# Changes to a minibinder against an anti-sigma factor antagonist

The starting design was an 88-residue minibinder aimed at an anti-sigma factor antagonist from the Terrabacteria group. All structures and outcomes here were computed, and none was tested experimentally.

Target: MAPISVTLARRDPPAAVVALVGEHDAYSSERLENELTVLLEEGLRIVVDLRDATFIDSTTLGVLLGARQRAEQAGLGFALVLPKDEYAQVHQILELTQLGRAFASFSSLDDGLRAARAGQAARRPSKAA

Starting binder: MKKEVTVELEINGIKITVILDEDGNVIIKKQKGKKVKEYKFRIPKRYLKPDRTSYLLKQLGLLFLFLGKEYYDILLKALEELERKFRQ

Computed backbone of the complex, before any changes:
């Protein structure tokens, strides 16, 4: 069973959608890190689709942060797509840890892809309000 | 009765309460002055087993990310106390 799926979006610039489904922890985080590393080494912009993730732990968050940093350093994009339900565990954890501001995050795949292809790797800092 | 354990700590005027029950429900209350924020989620029950102590502490370690590394020892001690209470 593979709770991580990778879909290539081959438009220029190319991107990959990495979907996390279900519960993700230390058992899946090494595989996630390997997948993200390969995609970044291939020069792909990355969208991590968390809409169907029911649980992510601190190890998984660490992998996502590391990948975002690598994407930013390489001039590649990195975006999260989050569940619309703001009470989903993913939202609670990102709010509690204050890591939501480290990511460009969206509620739709199309917006995530647009941002990642534009090279966006972090939330835009132009928040005056 | 359902087992539930609590630990409280305060750092830089922020009071943090962590509550864990035997079903893996976690409630974290963060209070600064009159502002109170509450976070609720469930950790999978497999992490509550005694041989998962290291992982349980990692799972709860999300609290360390917003307080800063200089408070790591205090936070770790509080989480270890929570885990000890839970295992009793």
């Amino acid at each position: 069973m593979a709770p991580i799926s990778v879909t290539l979006a081959r438009r220029d610039p190319p991107a990959a959608v990495v979907a996390l489904v279900g519960e993700h922890d230390a058992y899946s985080s090494e595989r996630l890190e390997n997948e993200l590393t390969v995609l970044l080494e291939e020069g792909l912009r990355i969208v991590v689709d968390l809409r169907d993730a029911t649980f992510i732990d601190s190890t998984t968050l660490g992998v996502l942060l590391g990948a975002r940093q690598r994407a930013e350093q390489a001039g590649l994009g990195f975006a999260l797509v989050l569940p619309k339900d703001e009470y989903a565990q993913v939202h609670q954890i990102l709010e509690l840890t204050q890591l939501g501001r480290a990511f460009a995050s969206f509620s739709s795949l199309d917006d995530g892809l647009r941002a990642a292809r534009a090279g966006q790797a972090a939330r835009r800092p132009s928040k005056a309000a | 009765m359902k087992k539930e354990v609590t630990v409280e700590l305060e750092i830089n005027g922020i009071k943090i309460t962590v509550i864990l029950d035997e079903d893996g429900n976690v409630i974290i209350k963060k209070q600064k002055g009159k502002k109170v924020k509450e976070y609720k989620f469930r950790i999978p029950k497999r992490y509550l087993k005694p041989d998962r102590t290291s992982y349980l502490l990692k799972q709860l370690g999300l609290l360390f990310l917003f307080l800063g590394k200089e408070y790591y020892d205090i936070l770790l001690k509080a989480l270890e106390e929570l885990e000890r209470k839970f295992r009793q």

The binder's third and fourth strands and its helix lay against a hydrophobic patch formed by target I93 and L96. A binder loop covered target F55 and reached the acidic E23 and D25, while the helix also met target D57 and S58.

Each mutant was compared with the template, meaning the best design up to that point. Residues below are the binder's unless assigned to the target.

## 1. G24A, F41W, Y47H

This mutant was predicted to bind far worse, with no reliable pose. G24 had made no lasting contact, but F41 had rested on target Q89 and I93, and loop residue Y47 had covered target F55 and hydrogen-bonded to target D25. A shorter histidine may not manage both jobs.

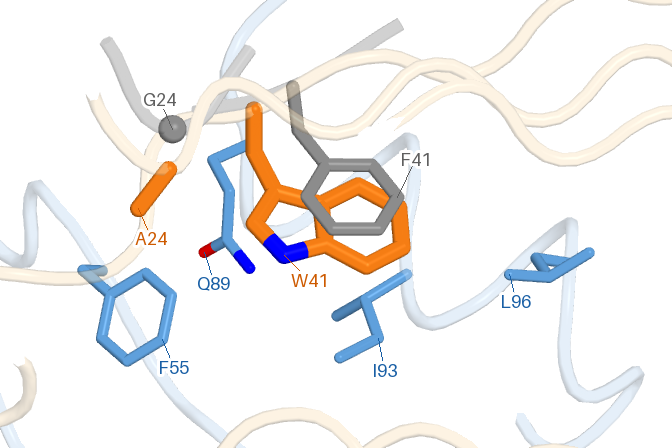
F41W and G24A with target F55, Q89, I93 and L96, showing old side chains in gray, new ones in orange and target residues in blue. These views use one predicted model apiece and draw its polar contacts as dashes; the text goes by what most predictions agree on, which may be fewer bonds.

## 2. K37R, I43V, Q59H

These changes were predicted to be beneficial and became the template. In the helix, Q59 had leaned on target D57. H59 also reached target F55 and hydrogen-bonded with target S58, plausibly because its ring combines a flat packing surface with polar nitrogens.

V43 kept the contact with target F55, while R37 lost the lysine's salt bridge to target E95. Y47 moved its hydrogen bond from target D25 to D57. Histidine looked the likeliest contributor, although it was not tested alone.

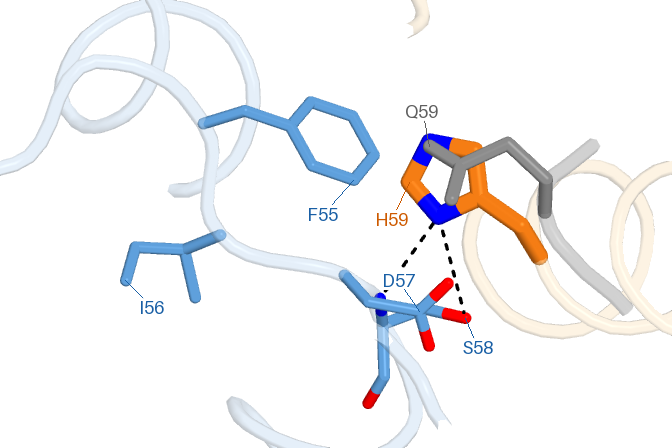
Q59H beside target F55, I56, D57 and S58.

## 3. R46D, R52I, H59N

The combination was predicted to be very harmful and could not be placed confidently. R46 had formed salt bridges with target E23 and D25, which would probably repel an aspartate. The H59 ring was also gone, while R52 had only grazed target Y27.

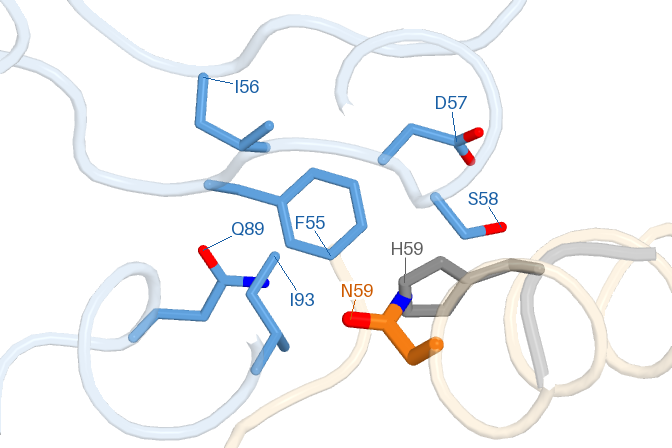
H59N overlaid on the template's pose, near target F55, D57 and S58.

## 4. E38V, H59S, L62G

Much weaker binding was predicted here. S59 only brushed target F55 and D57 and lost the hydrogen bonds to target S58, which G62 also scarcely reached. Shrinking both helix residues probably left this area underfilled. V38 added only a faint contact with target Q92.

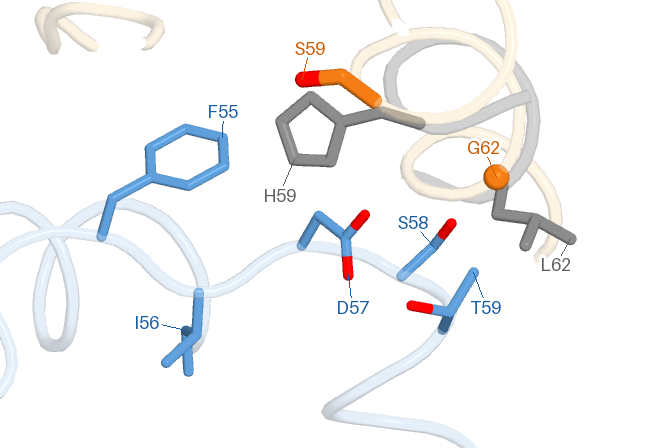
H59S and L62G facing target F55, D57, S58 and T59.

## 5. G24A, F41W, Y55Q

This set was predicted to bind more tightly and was carried forward. On the fourth strand, W41 kept phenylalanine's contacts with target Q89 and I93 and added target F55, Q92 and L96. Its larger ring apparently bridged the hydrophobic patches. In the helix, Q55 retained tyrosine's packing against target Y27 and added a hydrogen bond to it. A24 made no steady contact.

G24A and F41W had also appeared in mutant 1, which casts suspicion on Y47H there, although the templates differed. In this new template, R37 paired with target E95.

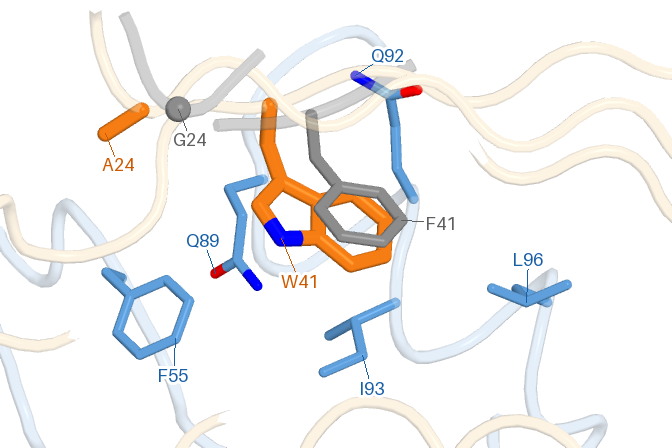
F41W and G24A with target F55, Q89, Q92, I93 and L96.

## 6. K40N, P44F, L63A

These changes were predicted to be strongly deleterious, leaving no dependable pose. P44 had sat against target E23 and F55, and a bulky phenylalanine may have distorted its loop. Alanine probably could not replace L63 against target I93 and L96. K40 had made a backbone hydrogen bond to target Q92, making its side chain a less obvious cause.

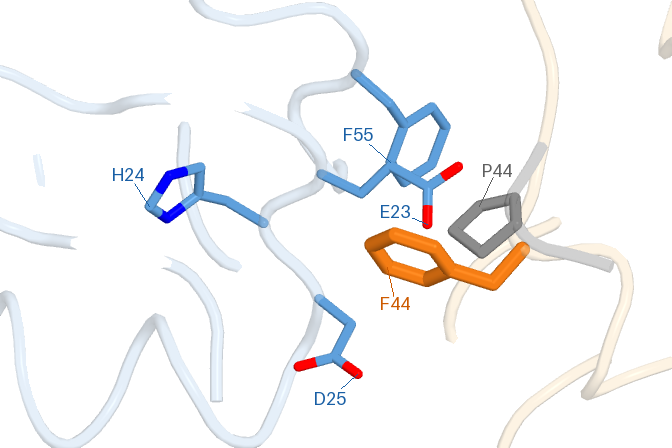
P44F superimposed on the template's pose, beside target E23, D25 and F55.

## 7. I28V, R37K, H59Q

The mutant was predicted to bind much worse. Q59 still lay against target F55 and D57 but lost the bonds to target S58, supporting the case for histidine. K37 dropped the salt bridge to target E95, while V28 still met target L96. New packing by L62 and L65 evidently did not compensate.

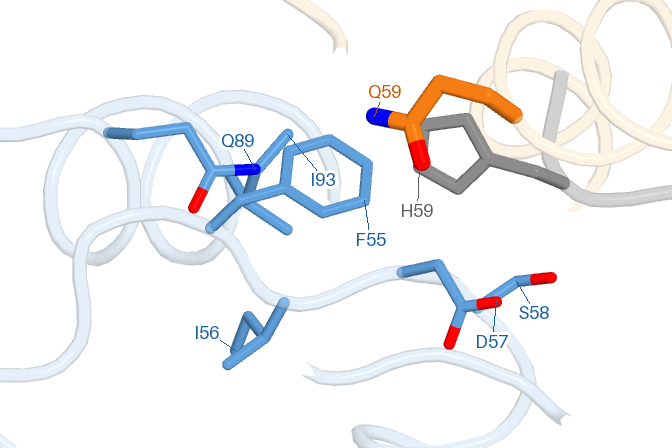
H59Q near target F55, D57, S58 and I93.

## 8. Y39M, R42V, V43I

This trio was predicted to be very harmful, and its placement was uncertain. Y39 had spread across target Q92, E95 and L96, a surface that flexible methionine may cover less well. R42 had hardly met target F55, and I43 restored a residue that had packed there in the starting design.

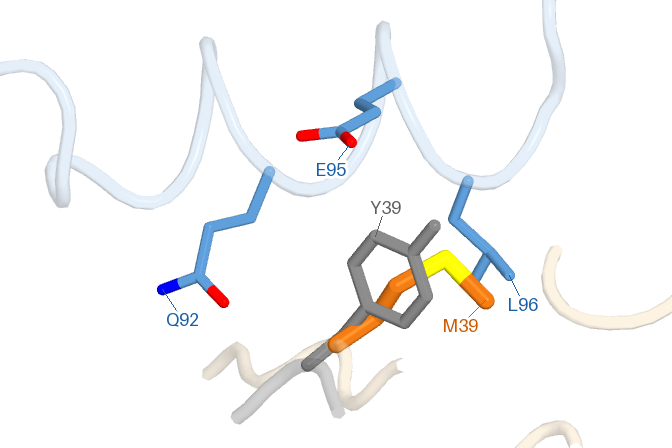
Y39M laid onto the template's pose, with target Q92, E95 and L96.

## 9. K40Y, L63G, F64I

Far weaker binding was predicted, without a credible pose. Glycine removed the side chain resting on target I93 and L96 and may also have loosened the helix. F64 had only skimmed target L96, and the hydrogen bond from K40 had involved backbone.

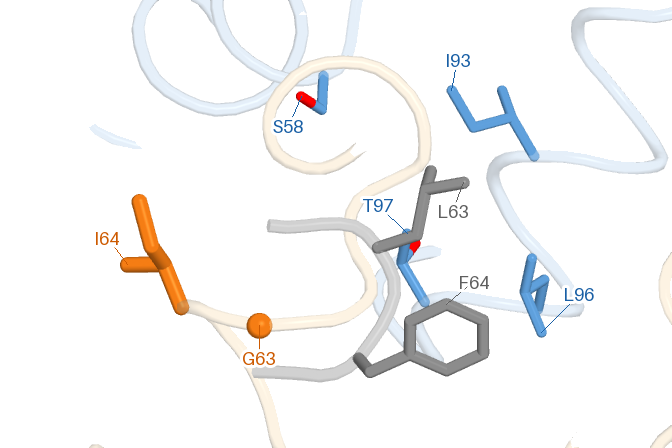
L63G and F64I overlaid on the template's pose, near target I93, L96 and T97.

## 10. E38K, R42Q, Y47R

The changes were predicted to be highly deleterious, and no convincing complex emerged. E38 and R42 had been marginal contacts, whereas Y47 had packed against target D25 and F55 and hydrogen-bonded to target D57. Arginine might seem suited to those acids, but the aromatic ring may matter more.

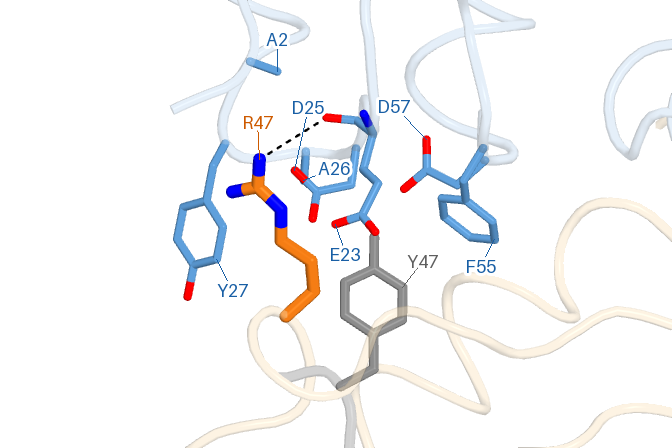
Y47R among target E23, D25, F55 and D57.

## 11. R37I, Y39L, L62V

This mutant was predicted to bind far more weakly and had no trustworthy pose. Isoleucine could not reproduce the salt bridge to target E95, and leucine offered less surface than Y39 for the same target helix. L62 had only lightly touched target S58 and T59.

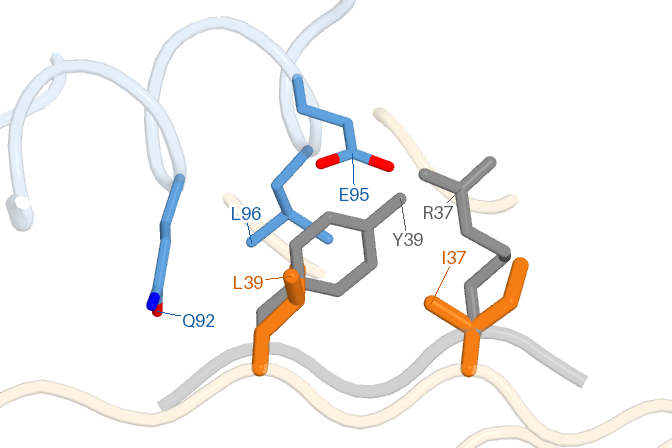
Y39L and R37I opposite target Q92, E95 and L96.

## 12. V43L, Q55A, H59N

Together these were predicted to be very harmful. L43 still met target F55, but A55 lost hold of target Y27. N59 made only glancing contacts and no longer bonded to target S58, suggesting that a small polar side chain is not enough there. W41 also slipped off target I93.

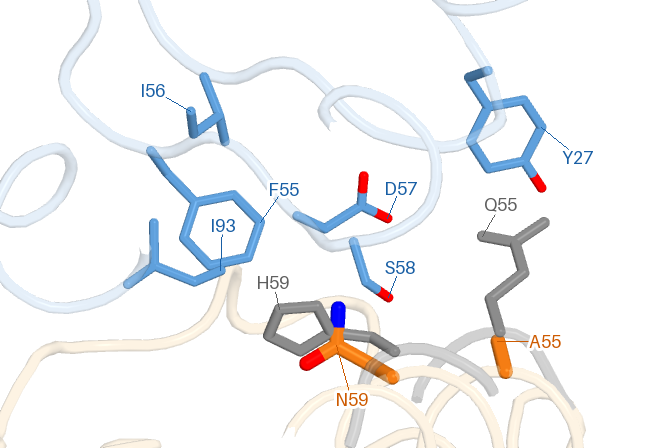
H59N and Q55A with target Y27, F55, D57 and S58.

## 13. R37H, R52A, F66D

Binding was predicted to be much worse. F66 had packed against target T97 and Q98, which the small, charged D66 hardly reached. H37 lost the salt bridge to target E95, and A52 gave up faint contacts with target D25 and Y27.

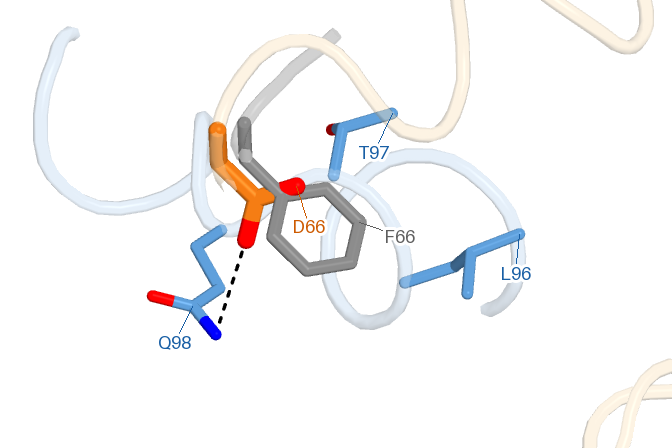
F66D beside target L96, T97 and Q98.

## 14. K30P, Y47R, L63M

This combination was predicted to be strongly deleterious, with its pose unresolved. K30 had been peripheral, but proline could disrupt its strand. The Y47 ring was again removed, and methionine may fit target I93 and L96 less snugly than leucine.

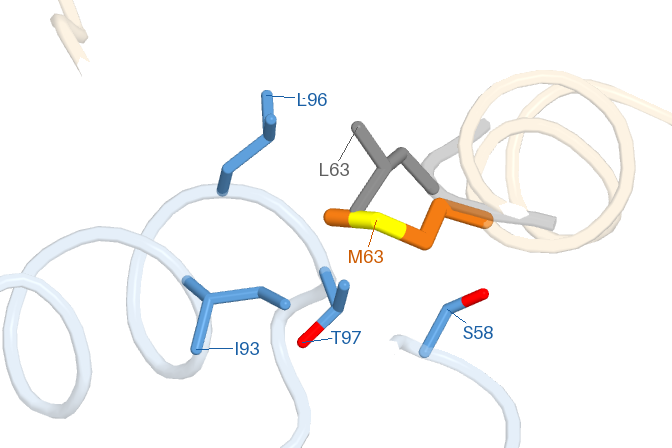
L63M superimposed on the template's pose, near target I93, L96 and T97.

## 15. Y47H, H59N, F66K

The mutant was predicted to bind far worse and could not be positioned reliably. Y47 and H59 had both contacted target F55 and D57, so replacing both probably undermined that region. F66K also removed the ring lying against target T97 and Q98.

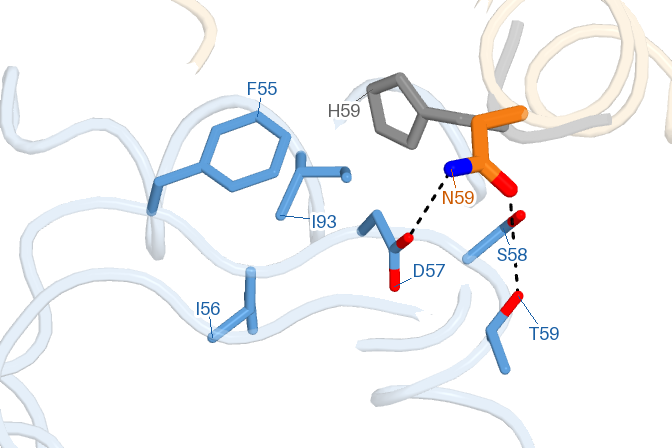
H59N with target F55, D57, S58 and T59.

## 16. W41T, Q55D, H59Q

These changes were predicted to be severely harmful, giving no clear binding mode. Threonine was probably too small to span target F55, I93 and L96 as W41 had. The H59 ring was lost too, and D55 brought a negative charge to a site near target D25 and D57.

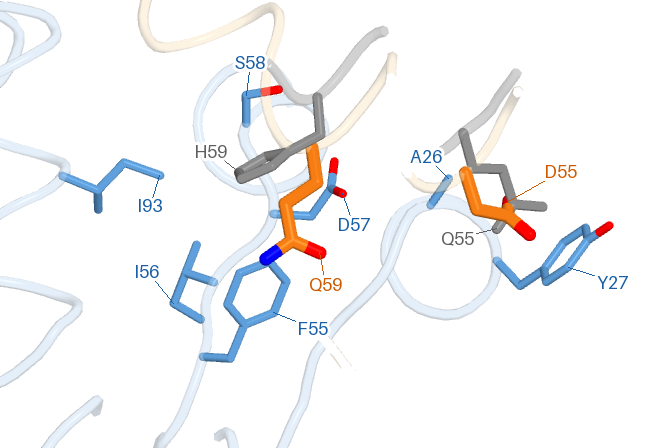
H59Q and Q55D laid onto the template's pose, near target Y27, F55, D57 and S58.

## 17. R37E, P44R, K58R

Much weaker binding was predicted, and the pose was unreliable. E37 put a like charge where arginine had paired with target E95. R44 removed the proline resting on target E23 and F55, possibly relaxing the loop. K58R was a milder swap at a contact with target T59.

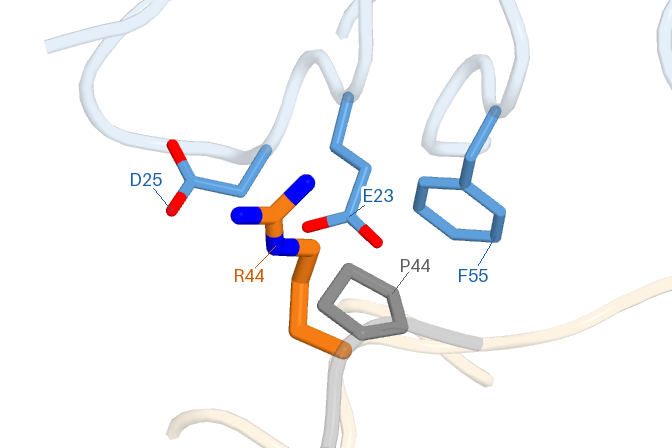
P44R overlaid on the template's pose, beside target E23, D25 and F55.

## What the target wants from a binder

Mutant 5 was the best overall, carrying G24A, K37R, F41W, I43V, Y55Q and Q59H. It was predicted to bind far better than the starting design, with a confidently modelled interface.

Final binder: MKKEVTVELEINGIKITVILDEDANVIIKKQKGKKVREYKWRVPKRYLKPDRTSQLLKHLGLLFLFLGKEYYDILLKALEELERKFRQ

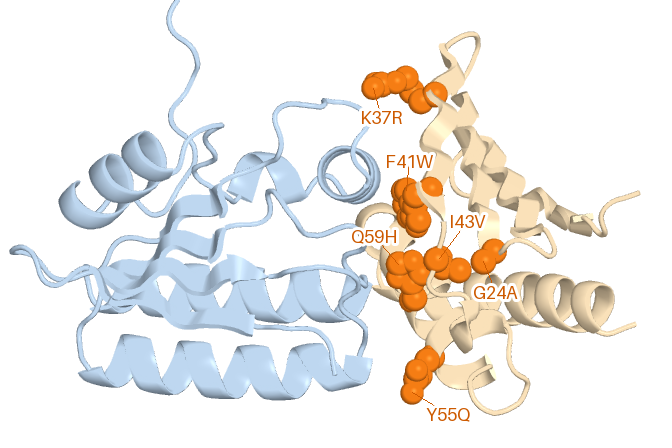
The final complex, with the target pale blue, the binder pale orange and side chains that differ from the start as orange spheres.

Changes always came in groups, so individual preferences remain inferences. The predictions favored broad hydrophobic coverage of target F55, I93 and L96, centered on W41 and supported by I28, Y39, V43, P44 and L63. F66 extended it to target T97 and Q98.

Nearby, they favored side chains that both pack and hydrogen-bond: H59 at target S58, Y47 at target D57 and Q55 at target Y27. Positive charges suited the acidic edges, with R46 facing target E23 and D25 and R37 facing target E95.

The predictions argued against acids at binder positions 37 and 46, small side chains at 41 and 63, and giving up Y39, P44, Y47, H59 or F66.